Researcher: The target is a putative PIN family toxin component of a toxin-antitoxin system from unclassified Candidatus Kentron.

Target sequence: MRVFLDTNVLAAAFATRGLCSDLFEEVLKNHDPVLSIAILAELKRVLAKKFGIPDDRIGEILDLLGSSSYISVPGREPSYPITDSDDMSHLCAAENAGCAVFITGDKELQALDPIGAMRVLSPRGFWEMFELSRP

Starting nanobody, numbered sequentially along the chain: QVQLQESGGGLVQAGGSLRLSCAASGSISSIDSMGWYRQAPGKEREFVAGILRSGITFYADSVKGRFTISRDNDTVYLQMNSLKPEDTAVYYCAASTGIELTRTSEVDYWGQGTQVTVSS

Folding the sequences together gives this model.
């Protein structure tokens, strides 16, 4: 299924070892990761500024994400009951790509679950959904 | 400090093809993304297609599968196939020093625009 990954999930996946890195590997292996250019731009800033990752390593991460993911562009500016215009853009890109799941660590976004047919889940919530569906 | 010059617009029958070109000059080493927007009469300027310095391409859904963006050094091309009357617009070349080309507020440089008219 198509799965949109928010910046906070991707940053955790590449800057730390833990649930988000395991989740990202699972999505690459068994699902269709979806991103936007806005996510890639935000991730670049976060990895550099918050985690101090060198530019050449950030370039490698962005190249991997770009080559392994469907890149969605937001269609129309949507109206969600949130205040952050970047989050609106990310949700719009995910809906436009027909994503089944939007994975985010942001509780404000999780509170919107569901948006139409799309689930809005924490990394833990998505992982637990898989645990229930495994043989 | 960056100049963008479009060419290749014109009048074409529905189902036809056109190829747009955008030549960039000036301080182009700072440009990380280039692409195309379009504006139909009475509508807002909308993103069409983009390409990053790395070669990653991305498209608005309305043109995906019909339009192809490519780059040769400082020139960006938009091959437009299977054209429809709704593709009629002024097409603008866009360039940014960042990778977020899909927002007009992040576009640093615009071309003058070239008219594309698709007759039914």
């Amino acid at each position: 299924m198509r799965v949109f990954l928010d910046t906070n999930v991707l940053a955790a996946a590449f800057a730390t070892r833990g649930l988000c890195s395991d989740l990202f590997e699972e999505v690459l292996k068994n699902h269709d990761p979806v991103l936007s250019i806005a996510i890639l731009a935000e991730l670049k800033r976060v990895l550099a500024k918050k985690f101090g990752i060198p530019d050449d390593r950030i370039g490698e991460i962005l190249d991997l994400l770009g080559s392994s993911s469907y890149i969605s562009v937001p269609g129309r500016e949507p109206s969600y009951p949130i205040t952050d215009s970047d989050d609106m853009s990310h949700l719009c890109a995910a809906e436009n790509a027909g994503c089944a799941v939007f994975i985010t660590g942001d509780k404000e976004l999780q509170a919107l679950d569901p948006i139409g047919a799309m689930r809005v889940l924490s990394p833990r919530g998505f992982w637990e959904m898989f645990e229930l569906s495994r043989p | 400090q960056v100049q963008l010059q479009e060419s290749g617009g014109g009048l074409v029958q529905a189902g036809g093809s056109l190829r747009l070109s955008c030549a960039a000059s000036g301080s182009i080493s700072s440009i990380d993304s280039m692409g195309w927007y379009r504006q139909a009469p009475g509508k807002e300027r909308e993103f069409v297609a983009g390409i990053l310095r790395s070669g990653i391409t991305f498209y608005a859904d309305s043109v995906k599968g019909r339009f192809t963006i490519s780059r040769d050094n400082d020139t960006v091309y938009l091959q437009m196939n299977s054209l429809k009357p709704e593709d009629t617009a002024v097409y603008y070349c866009a360039a940014s020093t960042g990778i977020e080309l899909t927002r007009t507020s992040e576009v640093d440089y615009w071309g003058q625009g070239t008219q594309v008219t698709v007759s039914s």

Modeller: All structures and outcomes here are computed predictions, not measurements.

Researcher: What is the verdict on S54K+F58I+T102S: tighter, looser or the same?

Modeller: Predicted looser, so the starting nanobody remains the working design. In CDR2, S54 originally grazes target D63 and F58 rests on target I37, I71 and V73, while T102 in CDR3 also meets V73. The variant has no reliable pose, so I can only infer that shrinking the side chains at 58 and 102 may leave this hydrophobic patch poorly covered.

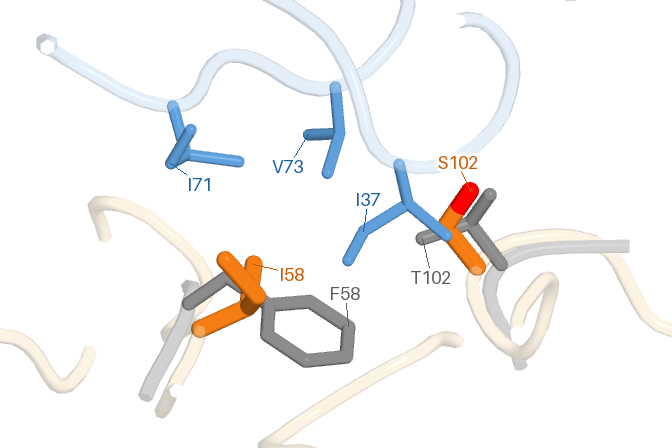
F58I and T102S near target I37, I71 and V73, with old side chains gray, new ones orange and target residues blue. These views use one predicted model apiece and draw its polar contacts as dashes; some don't hold up in repeat predictions, and the text doesn't count them.

Researcher: Is D32Y+S54H+F58R deleterious to binding?

Modeller: Yes, it is predicted to be. D32 in CDR1 and S54 start out only brushing target K44 and D63, respectively, and the new contacts are uncertain. Arginine at 58 would bring a charge to the hydrophobic patch, a plausible cost, though the other swaps may contribute.

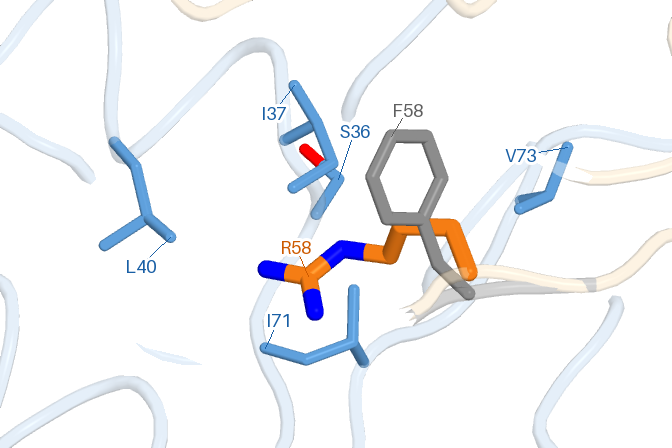
F58R laid onto the earlier pose, beside target S36, I37, L40, I71 and V73.

Researcher: What happens when the binder carries I99L+E106D?

Modeller: Predicted binding improves, and this becomes the working design. Both swaps are in CDR3. L99 lies against L40 and A41 on a target helix, as isoleucine did, and neither acid at 106 makes a lasting contact. Elsewhere, binder D32 gains a salt bridge to target K44 and binder L52 settles on target I37, while binder R103 loses its salt bridge to target D86. Leucine's different branching may let the binder sit better against the helix.

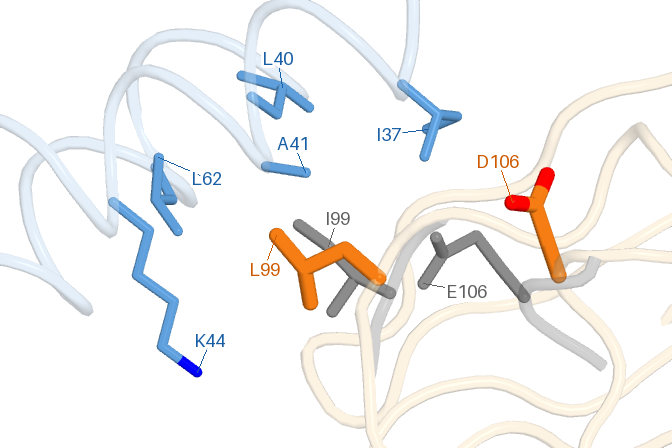
I99L and E106D, with target I37, L40, A41, K44 and L62.

Researcher: Does F58Y+E100D+T102Y undermine what the working design does well?

Modeller: No, it builds on it with a large predicted gain, and all three swaps carry forward. Y58 keeps target I37 and I71, although it and framework F47 both let go of target V73. The shorter acid at 100 moves from target A38 to I37. Where threonine met only V73, Y102 covers V73 and P74 and hydrogen bonds to the backbone of G75. A ring with a hydroxyl seems well suited to this target loop, but the credit may be shared.

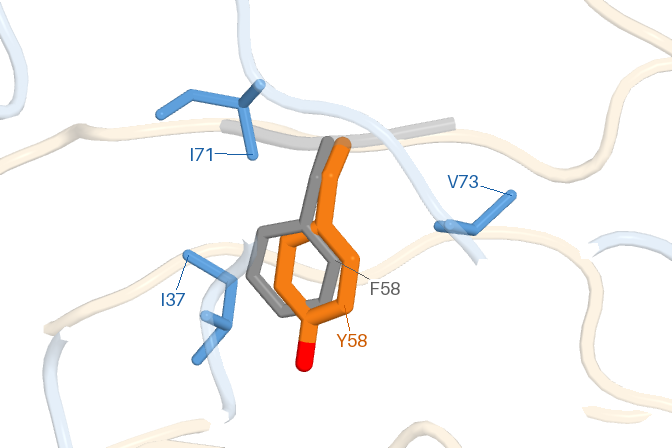
F58Y beside target I37, I71 and V73.

Researcher: Is I56A+L99F+Y102M worse than the working design?

Modeller: Yes, far worse in the prediction. Beforehand, I56 in CDR2 lies on target G66, L99 on target A41, and Y102 on the target loop. Afterwards the binder cannot be placed with confidence. Methionine lacks tyrosine's ring and hydroxyl, alanine offers less surface, and phenylalanine may crowd the helix.

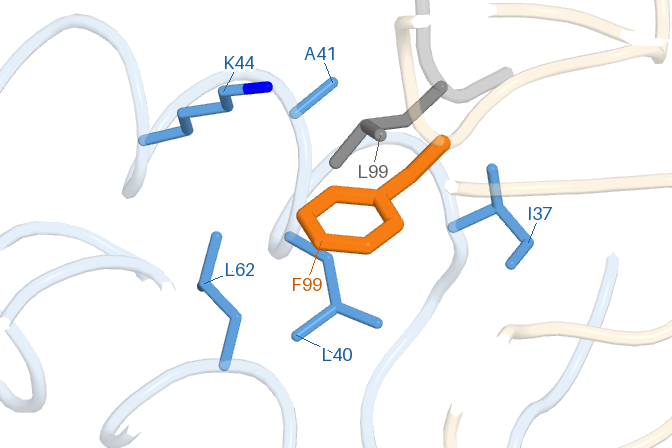
L99F near target I37, L40, A41, K44 and L62.

Researcher: Tighter, looser or the same for R53K+I56T+Y59M?

Modeller: Predicted tighter, making it the new working design. Within CDR2, position 53 still has no stable contact, T56 lies on target G66 as isoleucine did, and 59 still only skims target V73. Binder Y58 regains its contact with V73. A smaller, more polar residue may suit the exposed backbone at G66, but this design cannot separate the swaps.

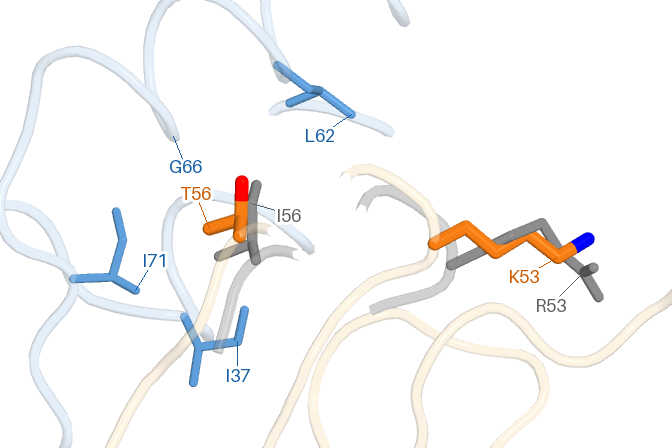
I56T and R53K, with target I37, L62, G66 and I71.

Researcher: Would T56I+Y58F+Y102T harm binding?

Modeller: Yes, the predicted loss is large. I56 still meets target G66, and F58 covers the same target residues as tyrosine. T102, however, holds only target V73, giving up P74 and the hydrogen bond to G75. That weaker grip on the loop probably accounts for part of the drop.

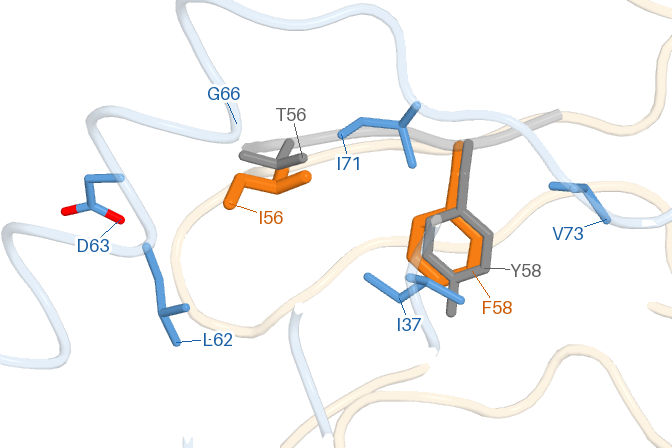
Y58F and T56I among target I37, L62, D63, G66, I71 and V73.

Researcher: How does binding respond to Y58F+L99I?

Modeller: It is expected to deteriorate sharply. F58 keeps the hydrophobic patch, while I99 retains target L40 and A41 but misses K44, which leucine reaches in the working design. Binder D100 also leaves target I37, and Y102 loses its hydrogen bond to target G75. Even conservative swaps can apparently unsettle contacts elsewhere in CDR3.

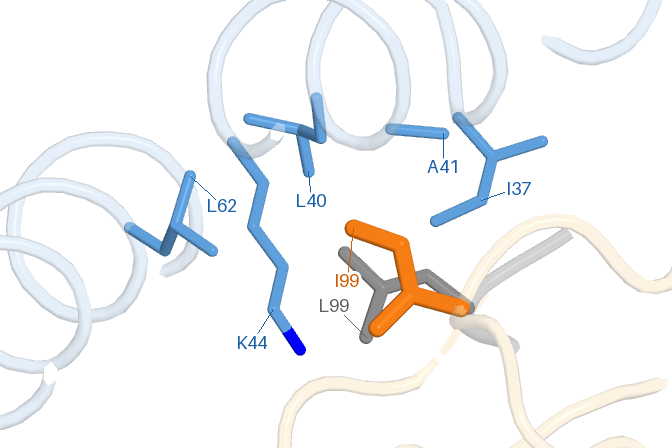
L99I beside target I37, L40, A41, K44 and L62.

Researcher: Does Y58D+M59G+Y102F undercut the working design?

Modeller: Yes, severely, according to the prediction, and no dependable pose emerges. Aspartate would replace a ring with a charge against target I37, I71 and V73. Glycine removes a side chain that hardly reaches V73 and may make CDR2 floppier. F102 lacks the hydroxyl that presumably bonds to target G75, though its own cost is unknown.

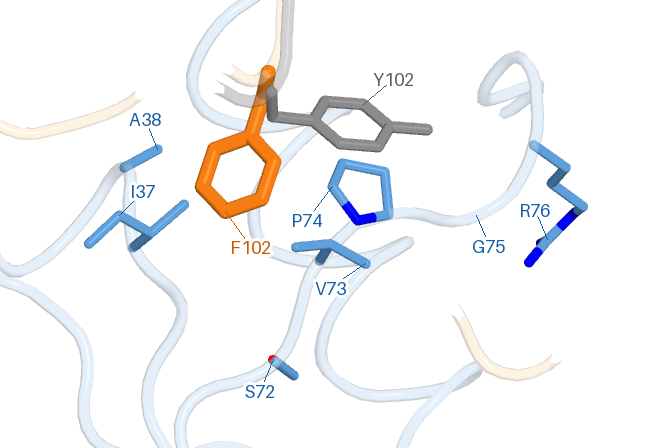
Y102F laid onto the earlier pose, near target I37, A38 and the stretch from S72 to R76.

Researcher: Is L52H+Y58R+L99F a poorer binder than the working design?

Modeller: Yes, it is predicted to be much poorer. L52 and Y58 normally share target I37, and L99 lies along target L40, A41 and K44. The variant's contacts are unresolved, but histidine and arginine would make the surface facing I37 more polar, and F99 may again be too bulky.

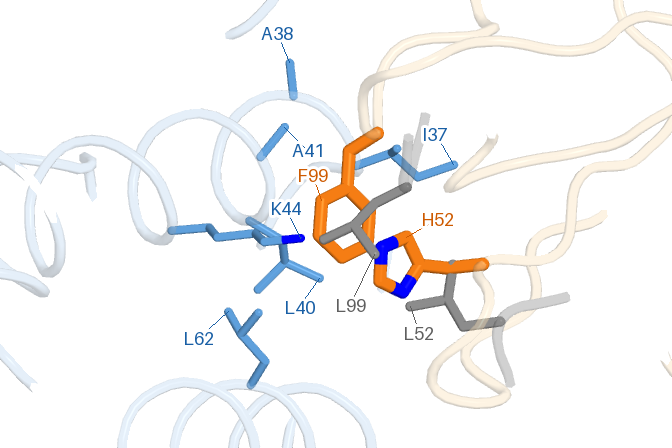
L99F and L52H, with target I37, A38, L40, A41, K44 and L62.

Researcher: What is your verdict on D32E+L52K+Y58F?

Modeller: Much looser in the model, with no trustworthy pose. Lysine would put a charge where L52 meets target I37, and the longer E32 may not keep aspartate's salt bridge to target K44. Other designs with F58 still dock, so that swap alone seems unlikely to explain the uncertain placement.

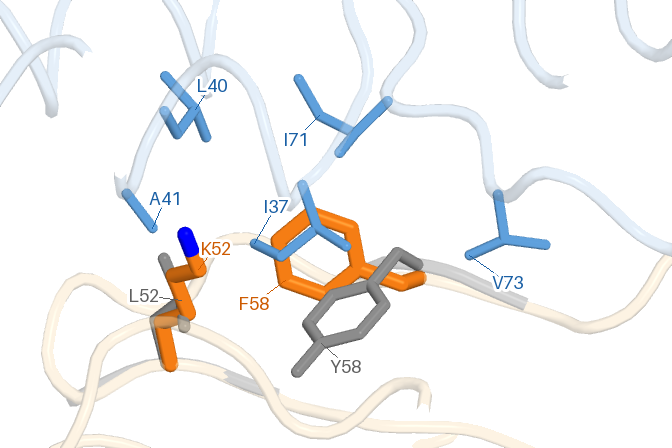
Y58F and L52K laid onto the earlier pose, near target I37, L40, A41, I71 and V73.

Researcher: Is Y58F+Y102T detrimental?

Modeller: Yes, predicted binding falls. F58 preserves tyrosine's contacts, but T102 merely grazes target I37 and V73, without reaching P74 or G75. The drop is smaller than when T56I accompanies the same pair. That suggests threonine is preferable at 56 in this setting, although the shared contact with target G66 does not show why.

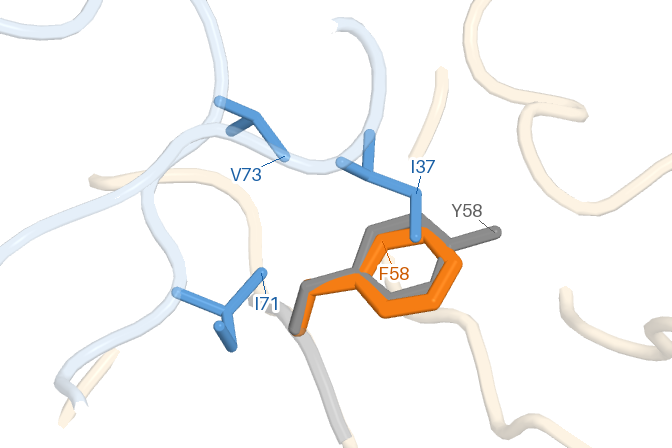
Y58F against target I37, I71 and V73.

Researcher: What happens with T56S+Y58Q+L99Q?

Modeller: Predicted binding deteriorates greatly, and the binder's position becomes uncertain. Serine trims the side chain on target G66, while glutamines replace the ring on the hydrophobic patch and the leucine on target L40 and A41. Polar amides are probably poor substitutes on those nonpolar surfaces.

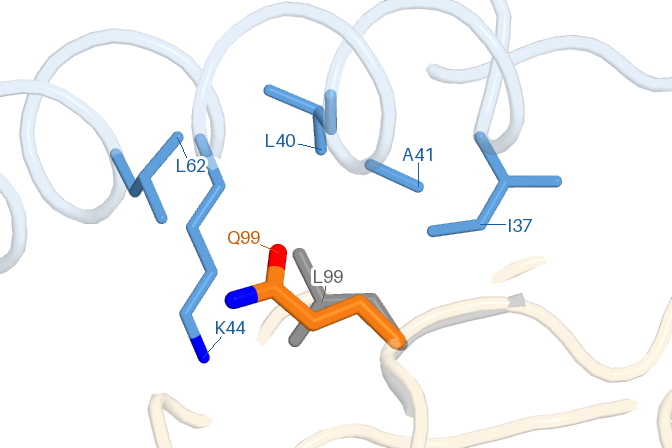
L99Q laid onto the earlier pose, beside target I37, L40, A41, K44 and L62.

Researcher: Does D32E+T56I+Y102T undermine the working design?

Modeller: Yes, it is expected to bind less well. E32 only brushes target K44, losing the salt bridge despite having the same charge. I56 stays on target G66, and T102 keeps target V73 but loses P74 and G75. Binder D100 picks up target A38, which apparently does not compensate.

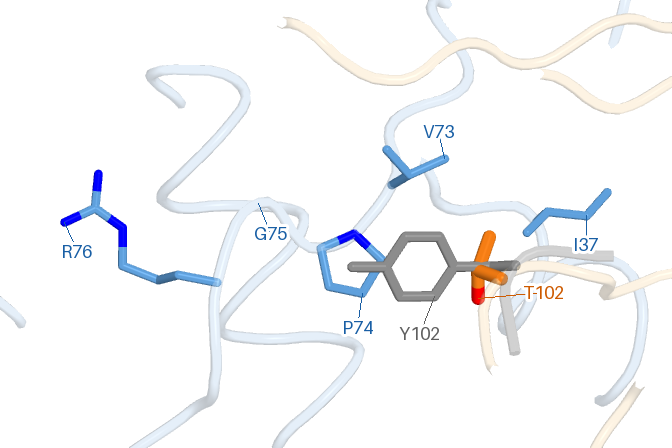
Y102T near target I37, V73, P74, G75 and R76.

Researcher: Is T57Y+T104P+S105E worse than the working design?

Modeller: No, it is predicted to be better, and the swaps are kept. Position 57 in CDR2 only grazes target I71 before and after, and 104 and 105 in CDR3 form no persistent contacts either way. The contacts do not explain the gain, though proline might stiffen CDR3 in a useful shape.

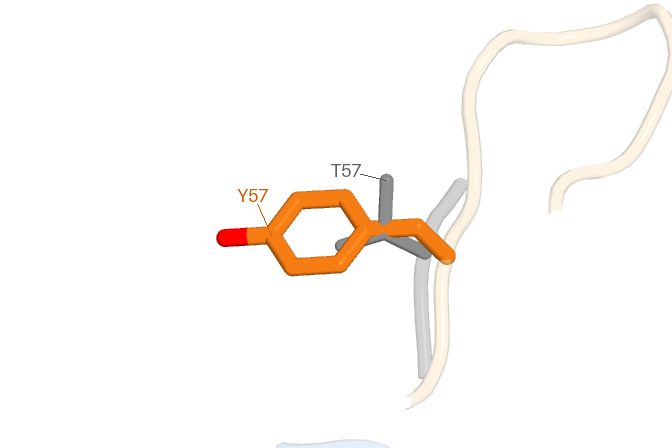
T57Y, with no target residue close enough to be drawn.

Researcher: Which design is best overall, and what does this target want?

Modeller: That last one, which has a confidently modelled interface and is predicted to bind far better than the starting nanobody.

Final sequence: QVQLQESGGGLVQAGGSLRLSCAASGSISSIDSMGWYRQAPGKEREFVAGILKSGTYYMADSVKGRFTISRDNDTVYLQMNSLKPEDTAVYYCAASTGLDLYRPEDVDYWGQGTQVTVSS

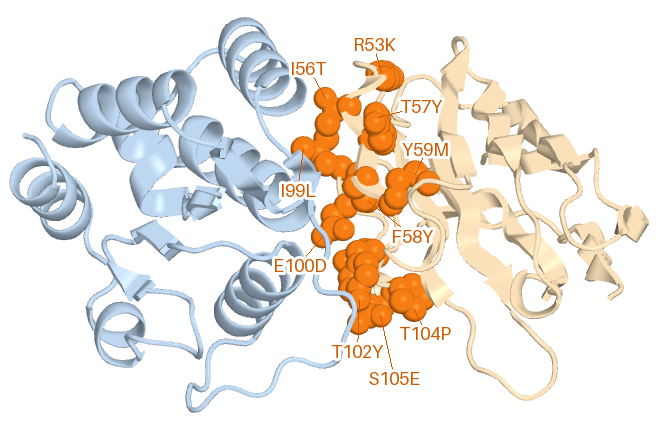
The whole final complex, with the target pale blue, the binder pale orange and side chains that differ from the start as orange spheres.

Modeller: The predictions favor nonpolar cover for target I37, I71 and V73, supplied by binder L52 and an aromatic ring at 58, with tyrosine in the best design. They favor leucine at 99 against target L40 and A41, and tyrosine at 102 to lie on V73 and P74 and bond to the G75 backbone.

Around that core, they favor a short acid at binder 32 for target K44, threonine at 56 on target G66, and D100 beside target I37. Framework D61 and K64 hydrogen bond to target N96 and Y70, but are never varied.

The predictions disfavor designs with charged or polar replacements at binder 52, 58 or 99, phenylalanine or isoleucine at 99, glutamate at 32, or the loss of tyrosine at 102. Because the swaps come in groups, these individual preferences remain inferences.